The target is a bacterial CENP-V/GFA domain-containing protein, and the binder is a helical minibinder of 74 residues.

Target sequence: MSRVSNMVAEFVATFPTTLRPGVLYVSGAYSTAAHLCCCGCGHEVITPLSRAQWVLTFDGTVSLRPSIGNWTLPCRSHYFIDSGSIRWARRYSEPEIEANREHDRQLLADARIDTPGGRHPLIQYCRSVWRRLRRL

Starting binder: DLEREFRLFLQAAKLALRIFFRTGPLEDMSEEEFQSLFEELYEAYVEEVGEDSEEFREEFIAQMTSLARQYRRQ

Modelled complex:
Amino acid sequence: MSRVSNMVAEFVATFPTTLRPGVLYVSGAYSTAAHLCCCGCGHEVITPLSRAQWVLTFDGTVSLRPSIGNWTLPCRSHYFIDSGSIRWARRYSEPEIEANREHDRQLLADARIDTPGGRHPLIQYCRSVWRRLRRL
Amino acid sequence: DLEREFRLFLQAAKLALRIFFRTGPLEDMSEEEFQSLFEELYEAYVEEVGEDSEEFREEFIAQMTSLARQYRRQ
């Protein structure tokens, strides 16, 4: 598939089974956005929306901050979604990928230490989403 | 409606796994470690709703384990 150069927002209750290229699906219920990697590889990219993770802005065009870094995907793509346009950044190298994996391990280890009962951050996220879904 | 609560929880858990699977610690987990994590996740559900259905527990663990296996092979 070809690289995506433009992105439009589609606000949805739930994510469709099949995502279309060039669309950023935004769910308020999940507090999450999803899209197909803009490099054209076909992998899904999921971005939790919060002040601490990705912040979405919309003024008729869609932006996400910070960048989308797909260092865990085979394509290693890195880009910004900025006012409906894709702005490309440098691909991740193998040393950078390993450094990012080690950093993520450390952050998760630190989060488990600070989390009551030693619960994984996955559990905290799941409860947060579920509580939103229950209220709908 | 307990079935509705369970189905919503399962949906949320699947999304959580999609997001967190590619973090380093989860990619490195054994199948036994995943099962333990999923049981801990289900216990959080039980704590909140106050009900523990053996049928729902078995379904939750089976579906989450299957999804984790799917992601590992991608």

The site includes a helix near the target's C terminus, where nonpolar side chains such as L122, I123, V129 and W130 sit among arginines. It extends over a strand carrying E44 and I46, a helix carrying R101 and D104, and nearby loops.

Effects on binding are judged from models of the complex, so structures and outcomes alike are computed, not measured. Each round makes one or more swaps in the parent sequence, meaning the best design so far.

Round 1. Is the variant with E to D at position 5, in the binder's first helix, worse at binding than the parent sequence?

Result: No, they are predicted to be comparable, and the parent stays. The shorter acid keeps the salt bridge to target R134 and the backbone hydrogen bond to target W130. It stops packing against R134, which a new hydrogen bond from binder R4 to that residue's backbone may offset.

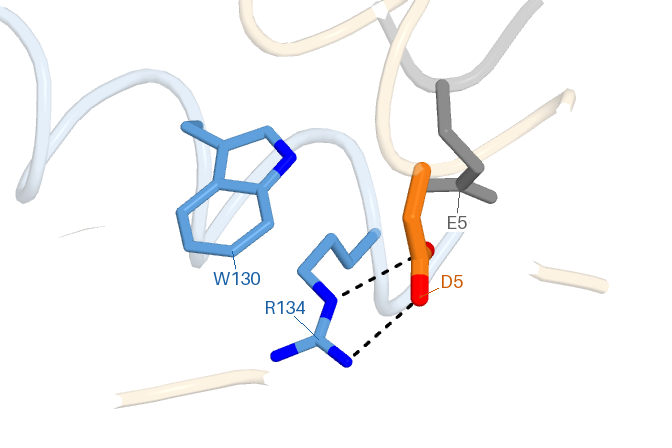
E to D at position 5, with the old side chain in gray, the new one in orange, and target W130 and R134 in blue. In every panel, a dashed line is a polar contact in that particular model; the text counts only contacts that most of the models share.

Round 2. Does L to I at position 15, in the first helix, sacrifice binding strength?

Result: No, predicted strength is preserved, and the parent is unchanged. Leucine rests against target F15, Y30 and Y125, whereas isoleucine only grazes target P48 and V129. Changes elsewhere seem to balance out: binder R22 gains a salt bridge to target D104, for example, while binder I19 leaves target I46.

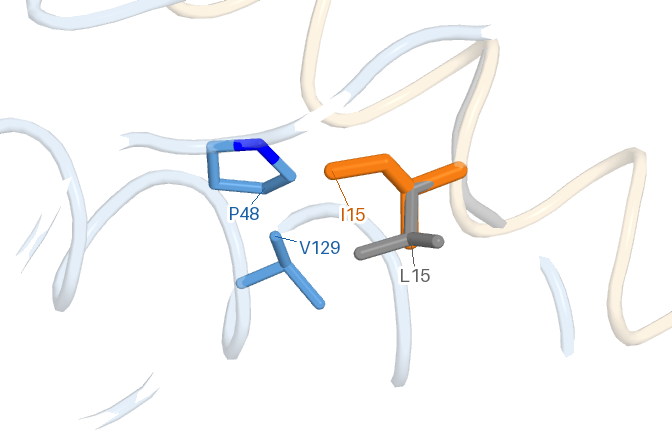
L to I at position 15 beside target P48 and V129, with the old binder laid onto the new pose.

Round 3. Do F to W at position 9, Q to L at position 11, L to I at position 15 and T to A at position 23 together reduce affinity?

Result: No, they raise predicted affinity greatly, and this becomes the parent sequence. All four sit in the first helix, and the binder shifts on the target. Tryptophan keeps the old ring's contacts with target C126 and W130 and adds R127. Where glutamine hardly reached target Y30, leucine nestles among target F15, Y30, I46 and L133.

The isoleucine now lies against target I46 and P48. Alanine, replacing a threonine with no lasting contact, meets target D104 and R105 and makes a backbone hydrogen bond to the latter. Better nonpolar packing is a plausible cause, but no single swap can take the credit.

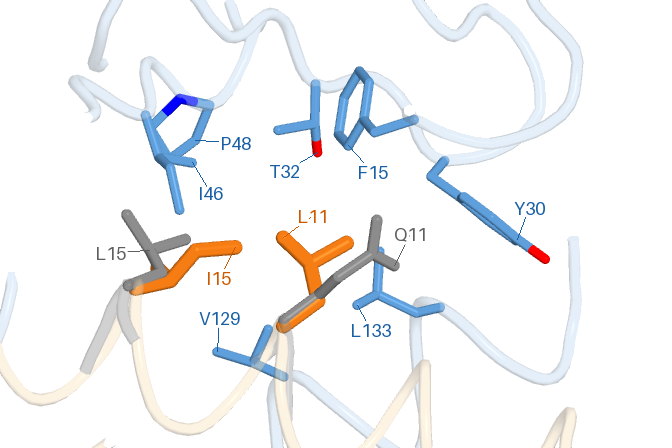
L to I at position 15 and Q to L at position 11 near target F15, Y30, I46, P48 and L133, with the old binder laid onto the new pose.

Round 4. Is the variant with L to P at position 17 a worse binder than its parent?

Result: Yes, it is predicted to be far worse, and is dropped. The leucine only brushes target L122, yet with proline the binder cannot be placed reliably at all. Proline lacks the backbone NH that a helix needs, so it probably disrupts the first helix, which carries much of the interface.

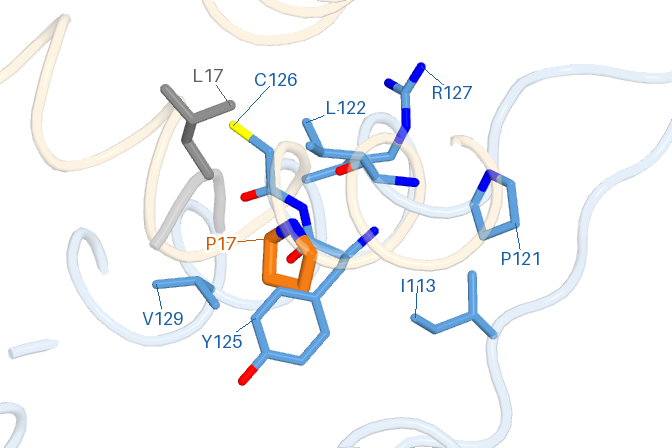
L to P at position 17, laid onto the earlier pose near target L122, Y125 and C126.

Round 5. Does L to I at position 41, in the second helix, sacrifice binding strength?

Result: Yes, modelled strength falls, so leucine stays. It touches target L122, I123 and C126, while isoleucine retains only L122. Branching closer to the backbone seems to fit this stretch of the target helix less well.

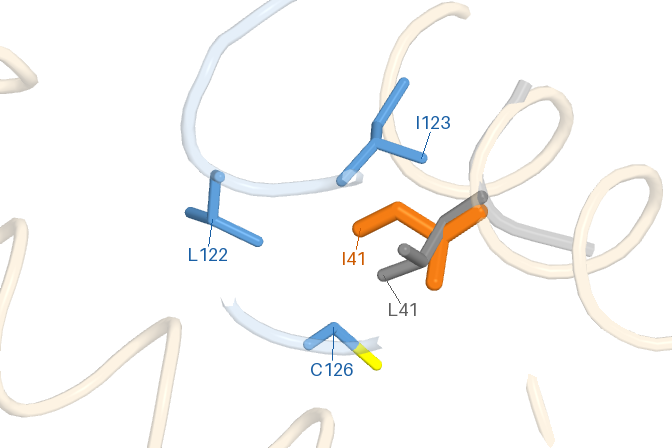
L to I at position 41, with target L122, I123 and C126.

Round 6. Does I to W at position 15 reduce the binder's affinity for the target?

Result: Yes, predicted affinity drops sharply, and the swap is discarded. Tryptophan keeps target P48, trades I46 for Y125 and V129, and even hydrogen bonds to Y125. But binder L11 loses target L133, and binder I19 loses target D104 and L107. Since leucine and isoleucine both fit here, the big ring likely wedges its neighbors away.

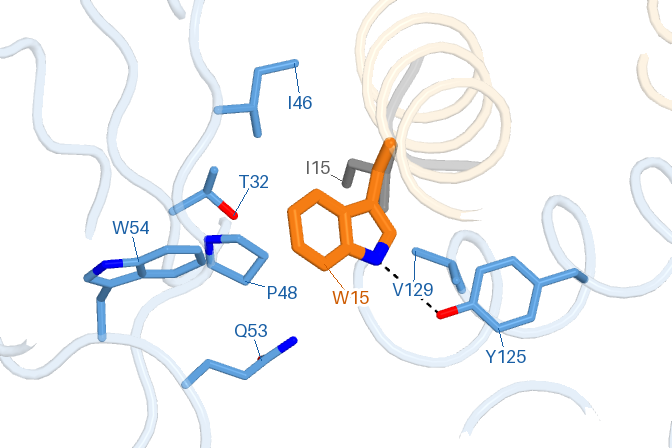
I to W at position 15, among target I46, P48, Y125 and V129.

Round 7. Is the variant with L to T at position 67, in the third helix, worse at binding?

Result: No, the predictions are comparable, and the parent stands. Leucine just skims target H43 and threonine has no consistent partner, so there appears to be little to lose.

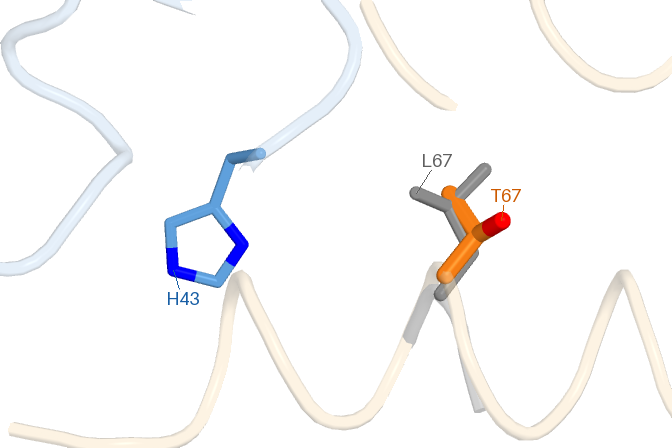
L to T at position 67, with target H43.

Round 8. Does E to Y at position 47, in the second helix, cost binding strength?

Result: Yes, computed binding weakens, so glutamate is kept. It forms salt bridges with target R119 and R127, whereas the uncharged tyrosine finds no stable contact. Binder E5 also exchanges its hydrogen bond to target W130 for packing against R134. This arginine-rich patch seems to favor an acid.

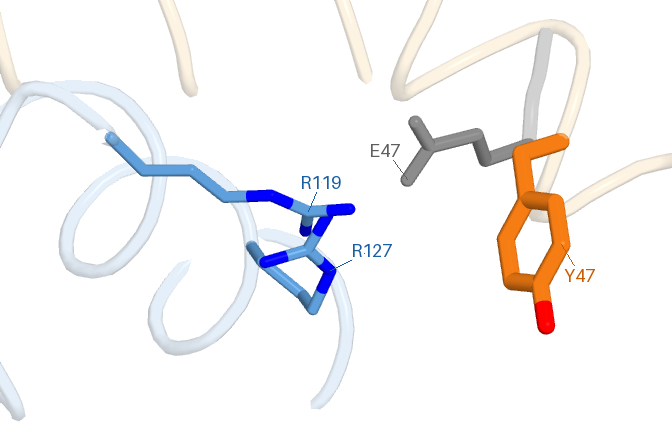
E to Y at position 47, with target R119 and R127.

Round 9. Does L to E at position 8, in the first helix, reduce affinity?

Result: No, it raises predicted affinity and joins the parent sequence. Leucine leans on target Y30, L133 and R134. Glutamate keeps only Y30 but adds a hydrogen bond to it, and binder I15 picks up target V129. Tyrosine offers a hydroxyl as well as a ring, which may be why a polar partner suits it.

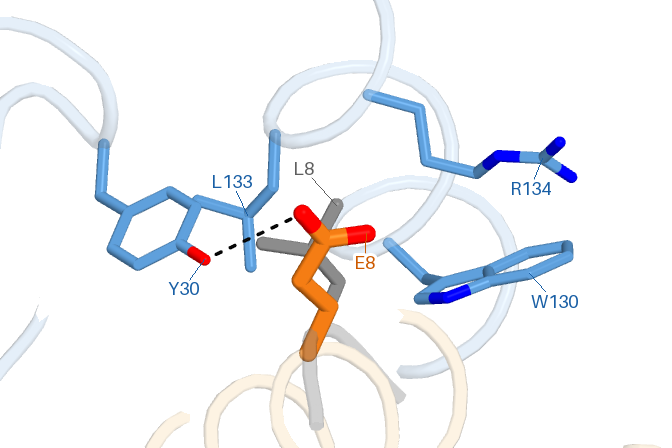
L to E at position 8, with target Y30, W130, L133 and R134.

Round 10. Is the variant with R to Q at position 22, late in the first helix, worse at binding than its parent?

Result: Yes, it is predicted to be worse, and arginine remains. Glutamine still touches target W71 and D104, but the salt bridge to D104 becomes a neutral hydrogen bond, and the bond to the backbone of target G69 disappears. Some contacts elsewhere go too. Arginine's charge and reach probably both matter.

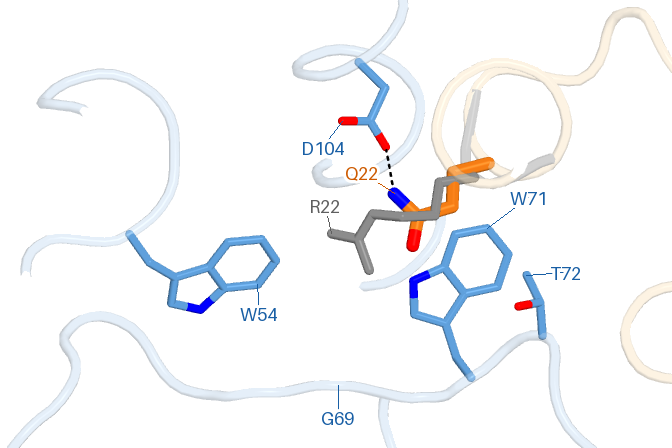
R to Q at position 22, with target G69, W71 and D104.

Round 11. Does R to Q at position 73, in the binder's tail, sacrifice binding strength?

Result: No, strength holds in the model, and the parent carries on. Arginine has no regular partner and glutamine only grazes target P74, as expected of a position at the fringe.

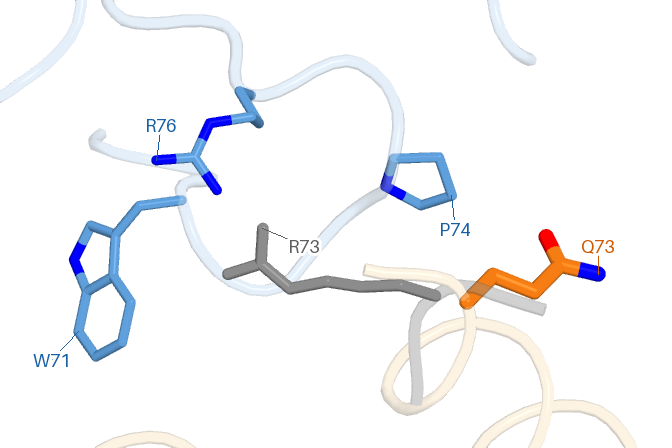
R to Q at position 73, with target W71, P74 and R76.

Round 12. Does R to Q at position 18, in the first helix, lower affinity?

Result: No, computed affinity rises, and the swap is carried forward. Arginine hydrogen bonds to target N70. Glutamine instead lies against target I46 and hydrogen bonds to its backbone, a natural pairing for an amide and a strand. Binder R22 also gains a backbone hydrogen bond to target W71 and contact with T72. These gains apparently outweigh the losses, which include binder L11's contact with target I46.

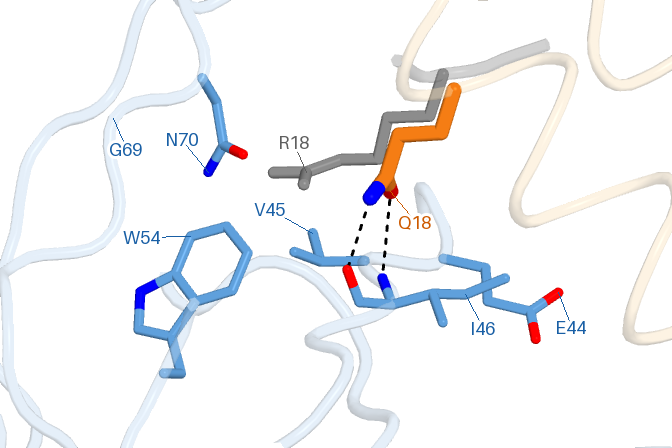
R to Q at position 18, with target E44, V45, I46 and N70.

Round 13. Is the variant with E to D at position 27, in the loop after the first helix, worse at binding?

Result: No, the two are modelled as comparable, so the parent stays. Either acid forms a salt bridge with target R101, suggesting that length matters little here. Binder R22 loses its backbone bond to target W71 at no evident cost.

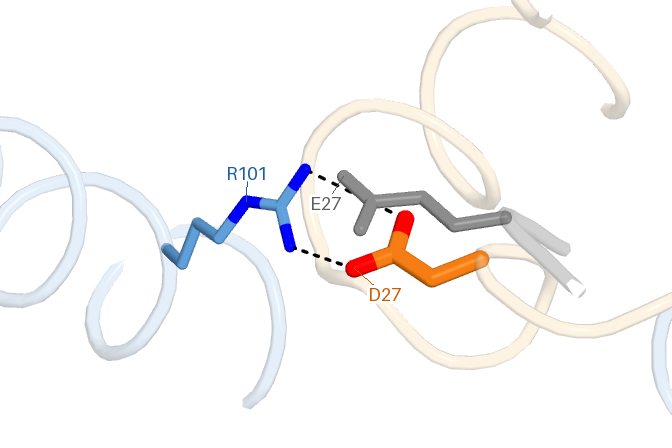
E to D at position 27, with target R101.

Round 14. Does Q to H at position 18 sacrifice binding strength?

Result: Yes, the predicted loss is large, and glutamine is retained. Histidine still bonds to the backbone of target I46 but no longer packs against that residue, and binder R22 loses its bond to target W71 and its contact with T72. A rigid ring may fit less well than a flexible chain, though these modest changes do not fully explain so steep a drop.

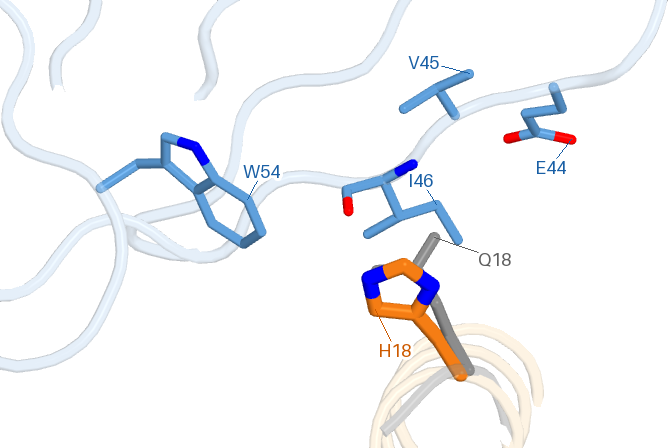
Q to H at position 18, with target E44, V45, I46 and W54.

Round 15. Does R to Q at position 73 reduce affinity when made in the current parent sequence?

Result: No, predicted affinity is again about level, and the swap is not kept. This time glutamine settles against target P74, where arginine has no lasting contact, but an extra contact need not bring a gain.

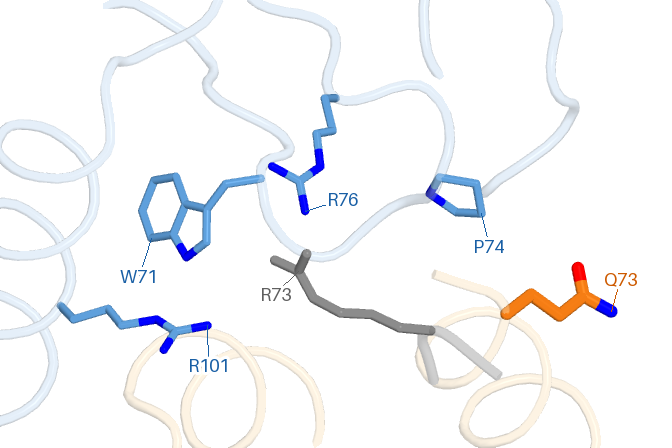
R to Q at position 73, with target W71, P74, R76 and R101.

Round 16. Is the variant with E to D at position 5, A to I at position 23, E to D at position 40 and R to Q at position 73 worse at binding?

Result: Yes, it is predicted to be far worse, and is set aside. Binder D5 lacks the salt bridge to target R134, and binder D40, in the second helix, nearly lets go of target I123. Isoleucine keeps alanine's contacts and adds target L108, while glutamine brushes target P74.

The swaps at positions 5 and 73 were harmless alone, the former in an earlier parent. That points toward crowding at position 23 or lost reach at position 40, but neither is isolated.

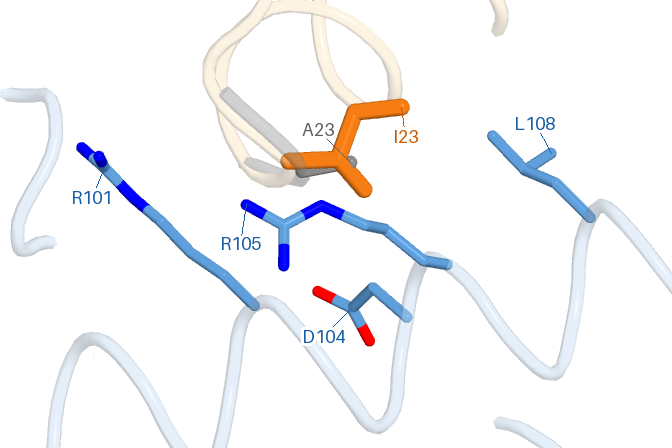
A to I at position 23, with target R101, D104, R105 and L108.

Round 17. Do E to D at position 5, W to F at position 9, Q to H at position 18 and A to I at position 23 together sacrifice binding strength?

Result: Yes, modelled strength falls steeply, and the parent stands. Aspartate is left skimming target W130 and R134, phenylalanine gives up target R127, and isoleucine shifts its packing from target R105 to L108. Histidine keeps its hold on target I46, yet binder R22 again loses target T72, and binder K14 loses its salt bridge to target E44. Histidine was very costly alone and could suffice here, so the other swaps' share is unknown.

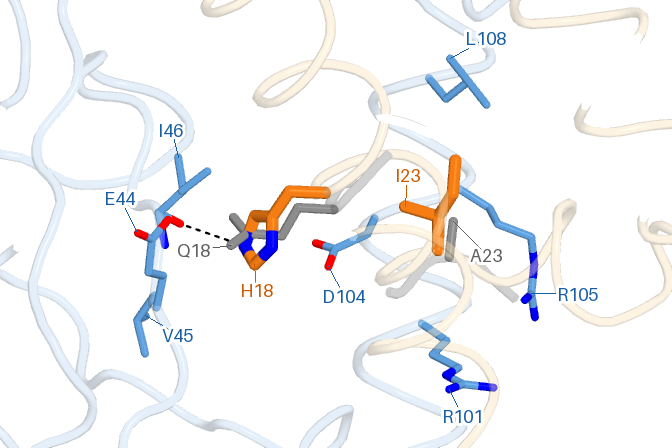
A to I at position 23 and Q to H at position 18, with target E44, I46, D104, R105 and L108.

Round 18. Does I to Q at position 19, in the first helix, reduce affinity?

Result: No, it leaves predicted affinity about as is, and isoleucine stays. Glutamine keeps the packing against target D104, L108 and Y125 but loses L107. New hydrogen bonds to the side chain and backbone of target D104 may repay the cost of putting a polar group there.

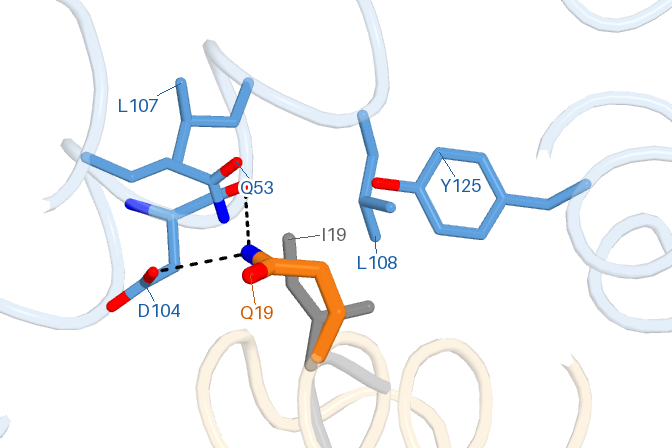
I to Q at position 19, with target D104, L107, L108 and Y125.

The best design overall comes from round 12 and is predicted to bind far better than the start, with a confidently modelled interface. Its new residues are E8, W9, L11, I15, Q18 and A23.

Final binder: DLEREFREWLLAAKIALQIFFRAGPLEDMSEEEFQSLFEELYEAYVEEVGEDSEEFREEFIAQMTSLARQYRRQ

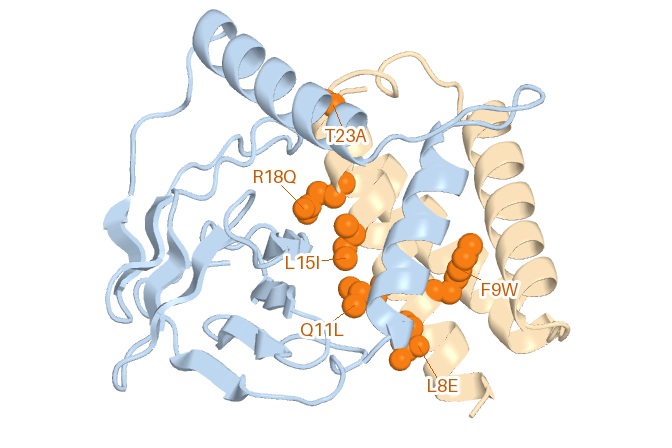
The whole final complex, with the target in pale blue, the binder in pale orange, and side chains that differ from the start as orange spheres.

So what does this target want? The predictions favor an unbroken first helix with a largely nonpolar face. Binder W9, A12, A16 and F20 line the target's C-terminal helix, supported by binder L41. Binder L11 covers the patch around target F15 and Y30, position 15 suits a medium-sized aliphatic side chain, and a small alanine at position 23 sits against target D104 and R105. The new residues at positions 9, 11, 15 and 23 show their benefit only as a group.

Around that face, the models favor well-matched polar partners: glutamate at position 8 for target Y30, glutamine at 18 for the backbone of target I46, arginine at 22 for target D104, and glutamate at 47 for target R119 and R127. Binder positions 5 and 27 accept either acid as a single swap, 19 accepts isoleucine or glutamine, and 67 and 73 are indifferent to the swaps tried.

The predictions argue most strongly against proline within the first helix, tryptophan at position 15 and histidine at 18. They also disfavor isoleucine at 41 and the uncharged replacements at 22 and 47. Isoleucine at position 23 deserves caution, since both combinations containing it fare far worse, though it is never tested alone.